Designing a minibinder against Chromobacterium FliJ

Target, the flagellar export protein FliJ: MSVENRLKNLSCLKAIQRVRVEKLEKDLALLNQQRDAYLKNIQSLQHMFDSMRVSGASCALEMNRADYRRQVLEMVKLHQWELSVHEAKMQAGREQLWQSALVQKKWEGAYEKVEKQYCHLQKVKEQKQQDELASQIFLRQPLIC

Starting binder, 71 residues: MSEEEREIEEILRRLIERSDRVLDKIFSLADEIEEAEDKGASDEEIDELIDEAKAFINLYKAYREAIRRLQ

Computed backbone of the complex, before any changes:
Amino acid sequence: MSVENRLKNLSCLKAIQRVRVEKLEKDLALLNQQRDAYLKNIQSLQHMFDSMRVSGASCALEMNRADYRRQVLEMVKLHQWELSVHEAKMQAGREQLWQSALVQKKWEGAYEKVEKQYCHLQKVKEQKQQDELASQIFLRQPLIC
Amino acid sequence: MSEEEREIEEILRRLIERSDRVLDKIFSLADEIEEAEDKGASDEEIDELIDEAKAFINLYKAYREAIRRLQ
């Protein structure tokens, strides 16, 4: 396989991996926005629960308020559980991003190594062409006897 | 919402779904190439995988262009 073909192949792999990292970063940003929404919803429900005081009103009203407060507390617990599942998903995404970033660095390094080899070969080729031209100019000079 | 707008939105949804599947295939091929290299696969085997990846990259670009024109 030529050095030029290897550069093209490594350029392809490098580009693919860059897109993969960018997609994972975008996915994590979206997950973080969703996490913020969970936190805001939990805060709103906790405020509703804290603002509902059981007063010395009639027993029927106090029982209705206590039942409603219990339902809100159950909603808070459900949202907290959903948040914990979401945070685990975010952690898995961060691990994927870390691994993908390592692979990106691998392909970037491989590309740079082959690119340096290519540039060196071109410099050697150009030097040989310059040496050949100089030799041809020297040989055209008349011999003095 | 007009019937024409609904039809365009459905076409866009399908194109986006298909472009995402193509992108997943491209990532899978990159993983296959890395695994093949680690196992010492021949240059010819790796070239075939890269050629396949390039074909899917071209297909992905076509989906993205179609999506752009409909937006």
């Amino acid at each position: 396989m030529s050095v030029e073909n290897r550069l093209k192949n490594l350029s392809c792999l490098k580009a693919i991996q860059r897109v993969r990292v960018e997609k994972l970063e975008k996915d994590l940003a979206l997950l973080n926005q969703q996490r913020d929404a969970y936190l805001k919803n939990i805060q709103s429900l906790q405020h509703m629960f804290d603002s509902m005081r059981v007063s010395g009103a009639s027993c029927a009203l106090e029982m209705n308020r206590a039942d409603y407060r219990r339902q809100v507390l159950e909603m808070v617990k459900l949202h907290q559980w959903e948040l914990s599942v979401h945070e685990a998903k975010m952690q898995a995404g961060r691990e994927q991003l870390w691994q993908s970033a390592l692979v990106q660095k691998k392909w970037e390094g491989a590309y740079e190594k082959v690119e340096k080899q290519y540039c060196h070969l071109q410099k050697v080729k150009e030097q040989k062409q310059q040496d050949e031209l100089a030799s041809q100019i020297f040989l055209r000079q008349p011999l003095i006897c | 919402m007009s019937e024409e707008e609904r039809e365009i939105e459905e076409i866009l949804r399908r194109l986006i779904e298909r472009s995402d599947r193509v992108l997943d295939k491209i990532f899978s091929l990159a993983d296959e190439i890395e695994e093949a290299e680690d196992k010492g696969a021949s240059d010819e085997e790796i070239d075939e995988l890269i050629d396949e990846a390039k074909a899917f990259i071209n297909l992905y670009k076509a989906y993205r262009e179609a999506i752009r024109r409909l937006q």

The site had a hydrophobic centre, formed by target C12, L13, I16 and V19, which was covered by binder I26, F27 and I33 from helix 1 and K54 and I57 from helix 2. Around it, the binder's acidic D31, E34, E37 and D38 met the target's basic R6, R20 and K106. All structures and effects on binding described here came from computation rather than experiment. Each mutant was built from the best design so far, called the reference, and compared with it.

1. Binder mutations L23->Y, D31->N, E34->V and E37->A, all in helix 1, sent computed binding sharply down. L23 had only grazed target V19 and K23, but the acids had formed salt bridges with target R20, K106 and R6, respectively. The mutant had no reliable pose, possibly because those charge pairs were gone, although the bulky tyrosine may have contributed.

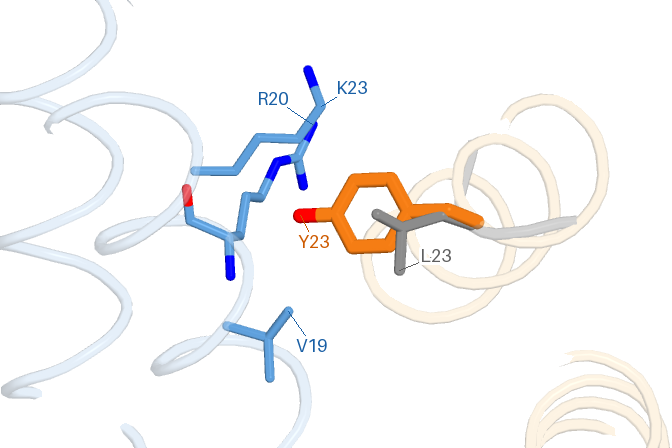
Binder L23->Y, overlaid on the earlier pose near target V19, R20 and K23, with the old side chain gray, the new one orange and target residues blue. Only one of the repeated predictions is pictured each time, with dashes for its possible hydrogen bonds; a bond that most other predictions lack is treated as absent in the text.

2. With F27->M and D47->S in the binder, predicted affinity was far lower. The F27 ring had rested against target I16, V19, R20 and K23, while D47 had hydrogen-bonded to target N9. A flexible methionine and a short serine may have replaced these poorly, but the mutant could not be placed with confidence.

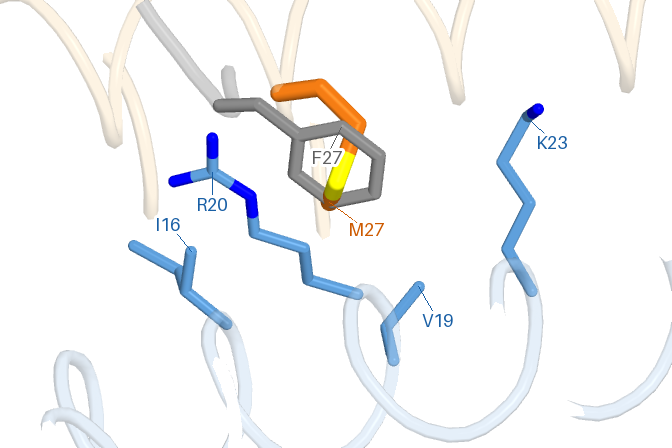
Binder F27->M beside target I16, V19, R20 and K23.

3. Pairing binder F27->M with K54->E was predicted to impair binding severely. K54 had lain against target C12, and glutamate reversed its charge. Again no dependable pose emerged. The shared mutation cast suspicion on the loss of the aromatic ring, though it was never tested alone.

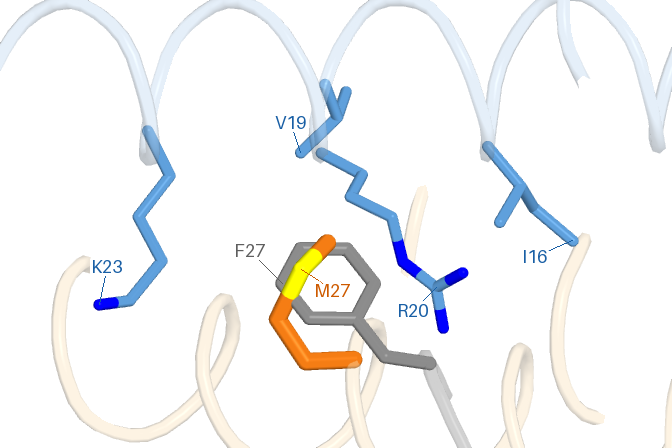
Binder F27->M with target I16, V19, R20 and K23.

4. The binder combination E34->V, D38->S, D43->K and D47->E left computed binding about the same. The pose, however, was different: the salt bridges to target K106 disappeared, position 43 moved from target M1 to L61, and E47 lightly touched target L61 and N64. A similar outcome thus concealed another binding arrangement. The starting design remained the reference.

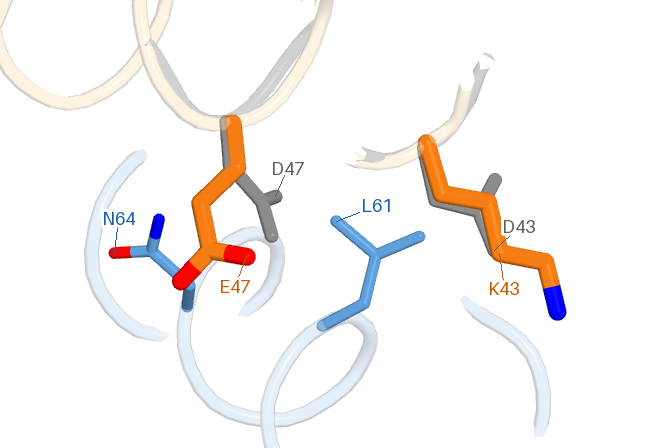
Binder D47->E and D43->K near target L61 and N64, with the old binder overlaid on the new pose.

5. The modelled interface deteriorated greatly with binder L23->Q, E37->R, D47->N and A53->P. Arginine put a positive charge where E37 had paired with target R6, and proline, which lacks a backbone amide hydrogen, may have disrupted helix 2 near target I16. Without a credible pose, the cause stayed uncertain.

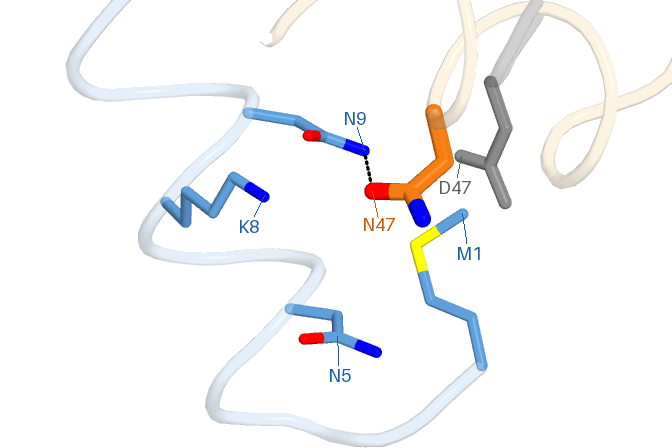
Binder D47->N near target M1, N5, K8 and N9.

6. Binder E37->L, D38->E, D43->P and D47->R made the modelled interaction much weaker. E37 and D38 had paired with target R6 and K106, and D43 and D47 had touched target M1. No convincing pose was found. Lost negative charge and another proline within a helix were both plausible reasons.

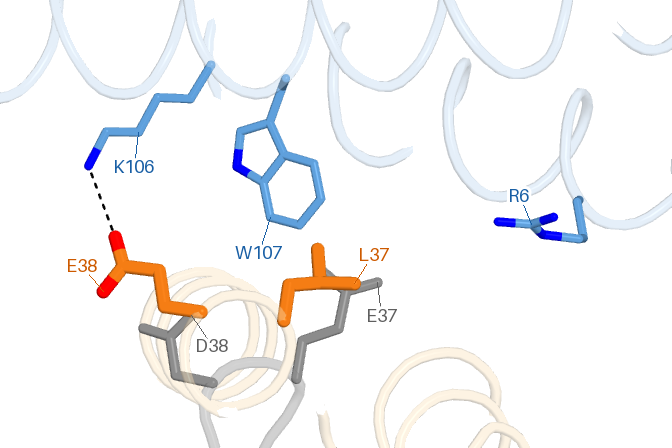
Binder E37->L and D38->E with target R6, K106 and W107.

7. The single mutation A30->E in binder helix 1 was predicted to improve binding. Alanine had scarcely reached target I16, whereas glutamate packed against it and formed a salt bridge with target R20, suggesting that both length and charge were useful. The pose also shifted, pairing binder D47 with target K8 and separating binder D31 from target R20, so the benefit may not have been purely local. This mutant became the reference.

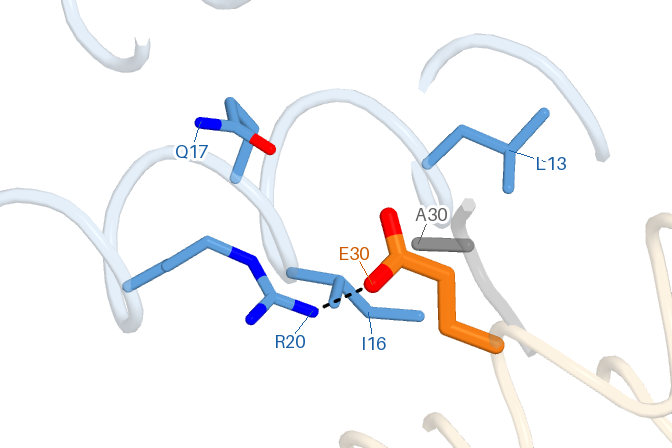
Binder A30->E among target L13, I16, Q17 and R20.

8. Computed binding went up with D47->N and I50->M in binder helix 2. Asparagine traded the salt bridge to target K8 for hydrogen bonds to target N5 and N9. Position 50 kept its contacts with target N9 and C12 and reached L13 in place of K8. An amide facing amides and a flexible nonpolar chain facing leucine both seemed good matches, but their effects could not be separated. Both were carried forward.

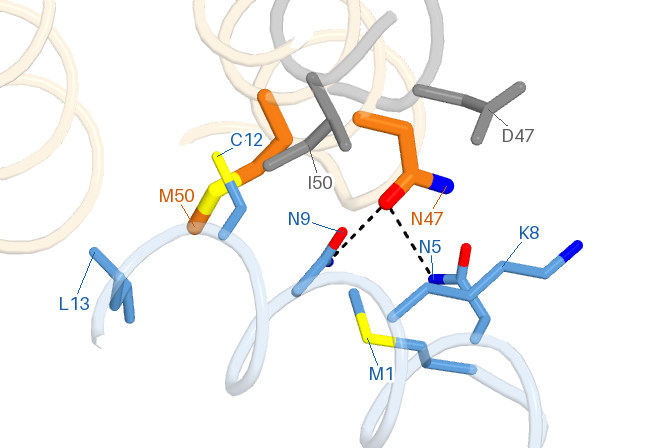
Binder I50->M and D47->N with target M1, N5, K8, N9, C12 and L13.

9. Predicted affinity was essentially unchanged by binder E34->M. In this reference, E34 had no persistent target contact. Methionine settled against target W107, but the added packing brought no evident benefit, and the mutation was not kept.

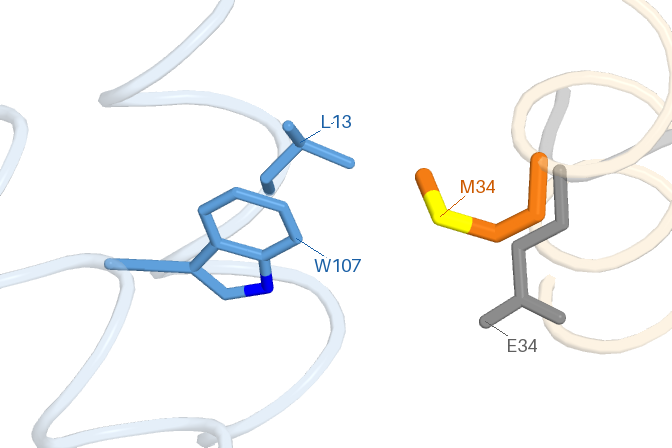
Binder E34->M beside target L13 and W107.

10. The modelled interface improved with binder E37->M, A53->V, K54->R and Y60->W. E37 had by then lost steady contact with the target, while M37 lay against target W107, whose broad ring suits methionine. Where K54 had brushed target C12, R54 hydrogen-bonded to target N9. V53, like alanine, only skimmed target C12 and I16, and W60 gave up the tyrosine's contact with target V19. Elsewhere, binder L23 and F27 gained packing on target V19 and I16, respectively. No single mutation could be credited, and all four entered the reference.

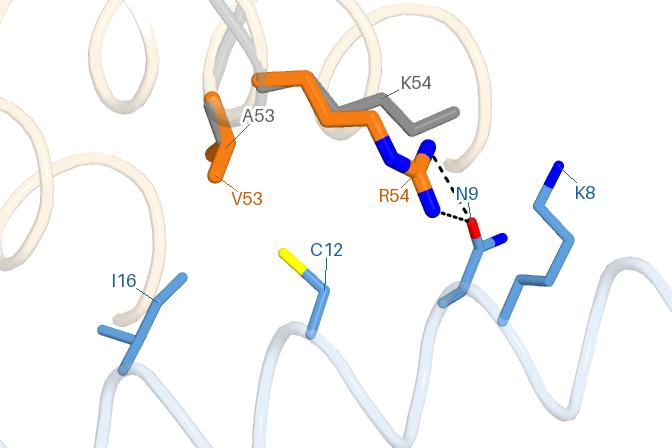
Binder K54->R and A53->V near target K8, N9, C12 and I16, with the old binder overlaid on the new pose.

11. Computed binding went far down with binder L23->R, F27->Y, E30->Y and I46->W. L23, F27 and E30 had together covered target I16, V19 and R20, while I46 had just reached target M1 and N9. The larger replacements may have crowded the interface, though there was no trustworthy pose to confirm this.

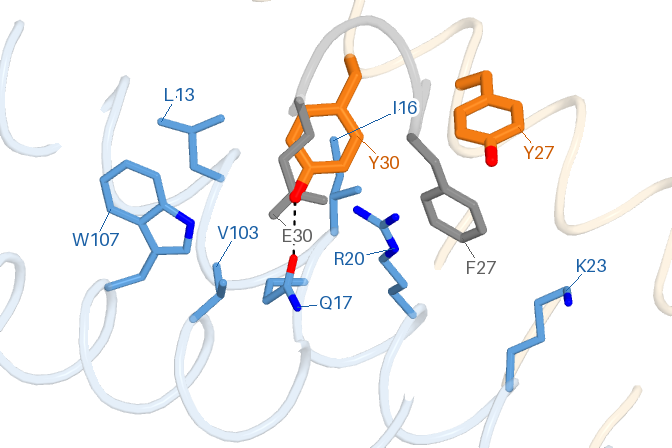
Binder E30->Y and F27->Y with target L13, I16, Q17, R20, K23, V103 and W107.

12. Predicted affinity was lower after binder F27->I and D31->R. Isoleucine still touched target R20 but lost the ring's packing on target I16 and V19. R31 replaced a salt bridge to target R20 with a nearby like charge, and binder E30 lost its own bridge to that arginine. Reduced packing and repulsion probably outweighed new contacts elsewhere.

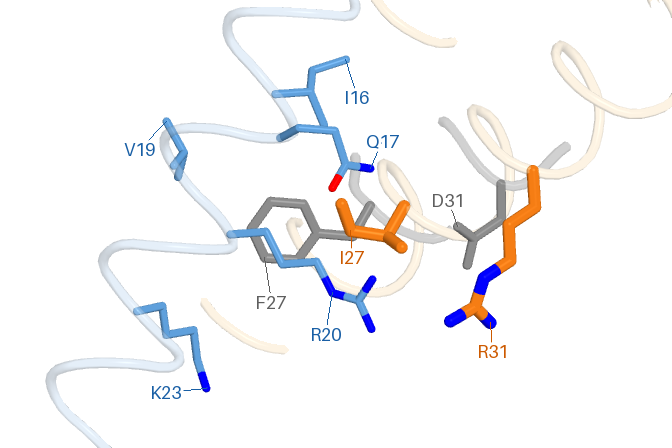
Binder F27->I and D31->R near target I16, Q17, V19, R20 and K23.

13. With binder E30->N, the modelled interaction held steady. Asparagine preserved the packing on target I16 but lost the salt bridge to target R20 and the hydrogen bond to target W107. The charge therefore seemed dispensable here, perhaps because binder D31 also paired with that arginine. The reference kept E30.

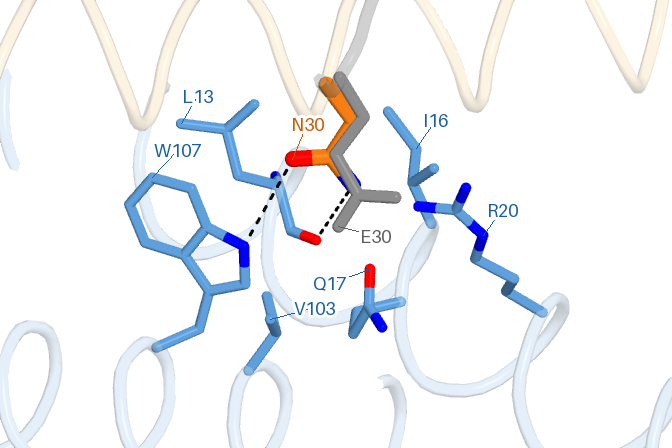
Binder E30->N among target L13, I16, Q17, R20, V103 and W107.

14. Reverting two binder positions, E30->A and R54->K, made little difference to computed binding. Alanine only grazed target L13 and I16, and lysine lost the hydrogen bond to target N9. The contacts did not explain why glutamate, helpful earlier, could now be spared; the intervening mutations may have compensated. Neither reversion was kept.

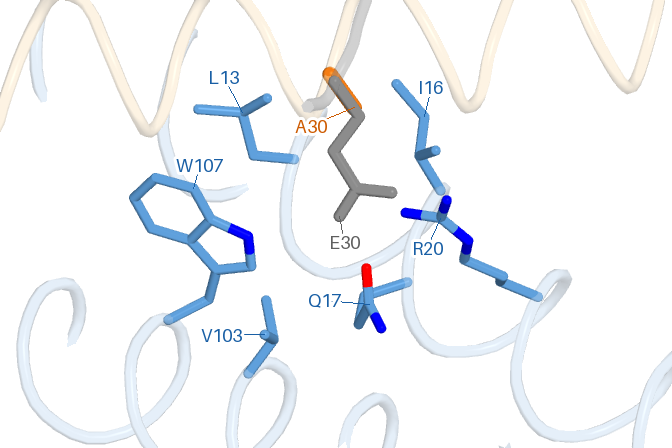
Binder E30->A with target L13, I16, Q17, R20, V103 and W107.

15. Binder E34->D gave a similar predicted affinity. In this reference, E34 lay against target V103, K106 and W107. The shorter aspartate lost V103 but retained the others, including the salt bridge to target K106, which suggested some tolerance for side-chain length. E34 stayed.

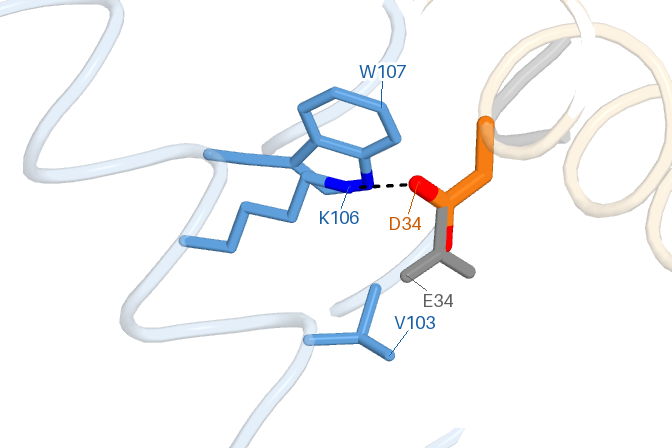
Binder E34->D beside target V103, K106 and W107.

16. The modelled interface was about as good with binder I8->R and E30->A as without them. Position 8 in helix 1 made no lasting target contact with either side chain. Alanine again gave up the polar contacts to target R20 and W107 at little apparent cost. The reference was unchanged.

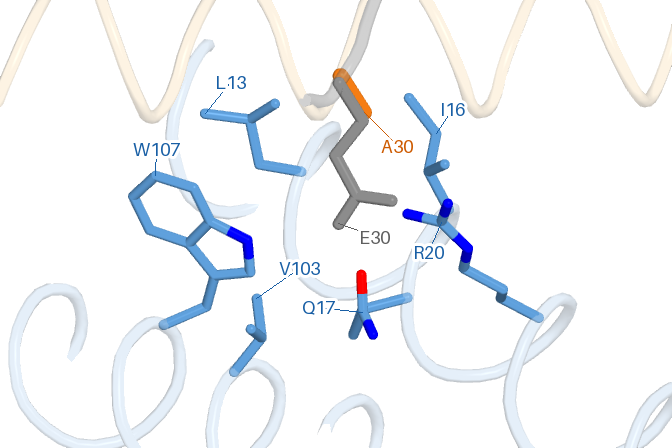
Binder E30->A near target L13, I16, Q17, R20, V103 and W107.

The best design overall was mutant 10, carrying A30->E, E37->M, D47->N, I50->M, A53->V, K54->R and Y60->W. Its interface was confidently modelled, and its predicted binding was far better than that of the starting design.

Final binder: MSEEEREIEEILRRLIERSDRVLDKIFSLEDEIEEAMDKGASDEEINELMDEVRAFINLWKAYREAIRRLQ

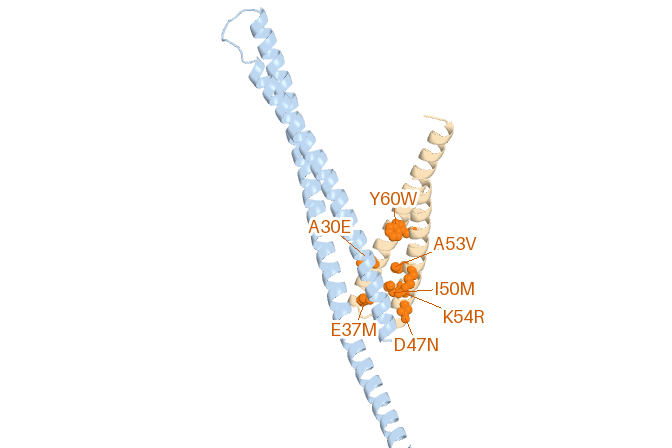
The final complex, with the target pale blue, the binder pale orange and side chains that differ from the start as orange spheres.

For this target, the predictions favored nonpolar cover over target C12, L13, I16 and V19, supplied by binder L23, I26, F27, I33, M50 and I57, with phenylalanine apparently preferred at 27. Beside this patch, they favored a design with acids at binder 31, 34 and 38 facing target R20 and K106, methionine at 37 against target W107, and an amide at 47 facing target N5 and N9. Glutamate at binder 30 helped early but later proved replaceable, and position 54 appeared to accept lysine or arginine. The changes to avoid, all inferred from combined mutations, were replacing binder F27, crowding the central patch, placing positive charge opposite target R6 or R20, stripping the acids at binder 31, 34 and 37 together, and putting proline into helix 2.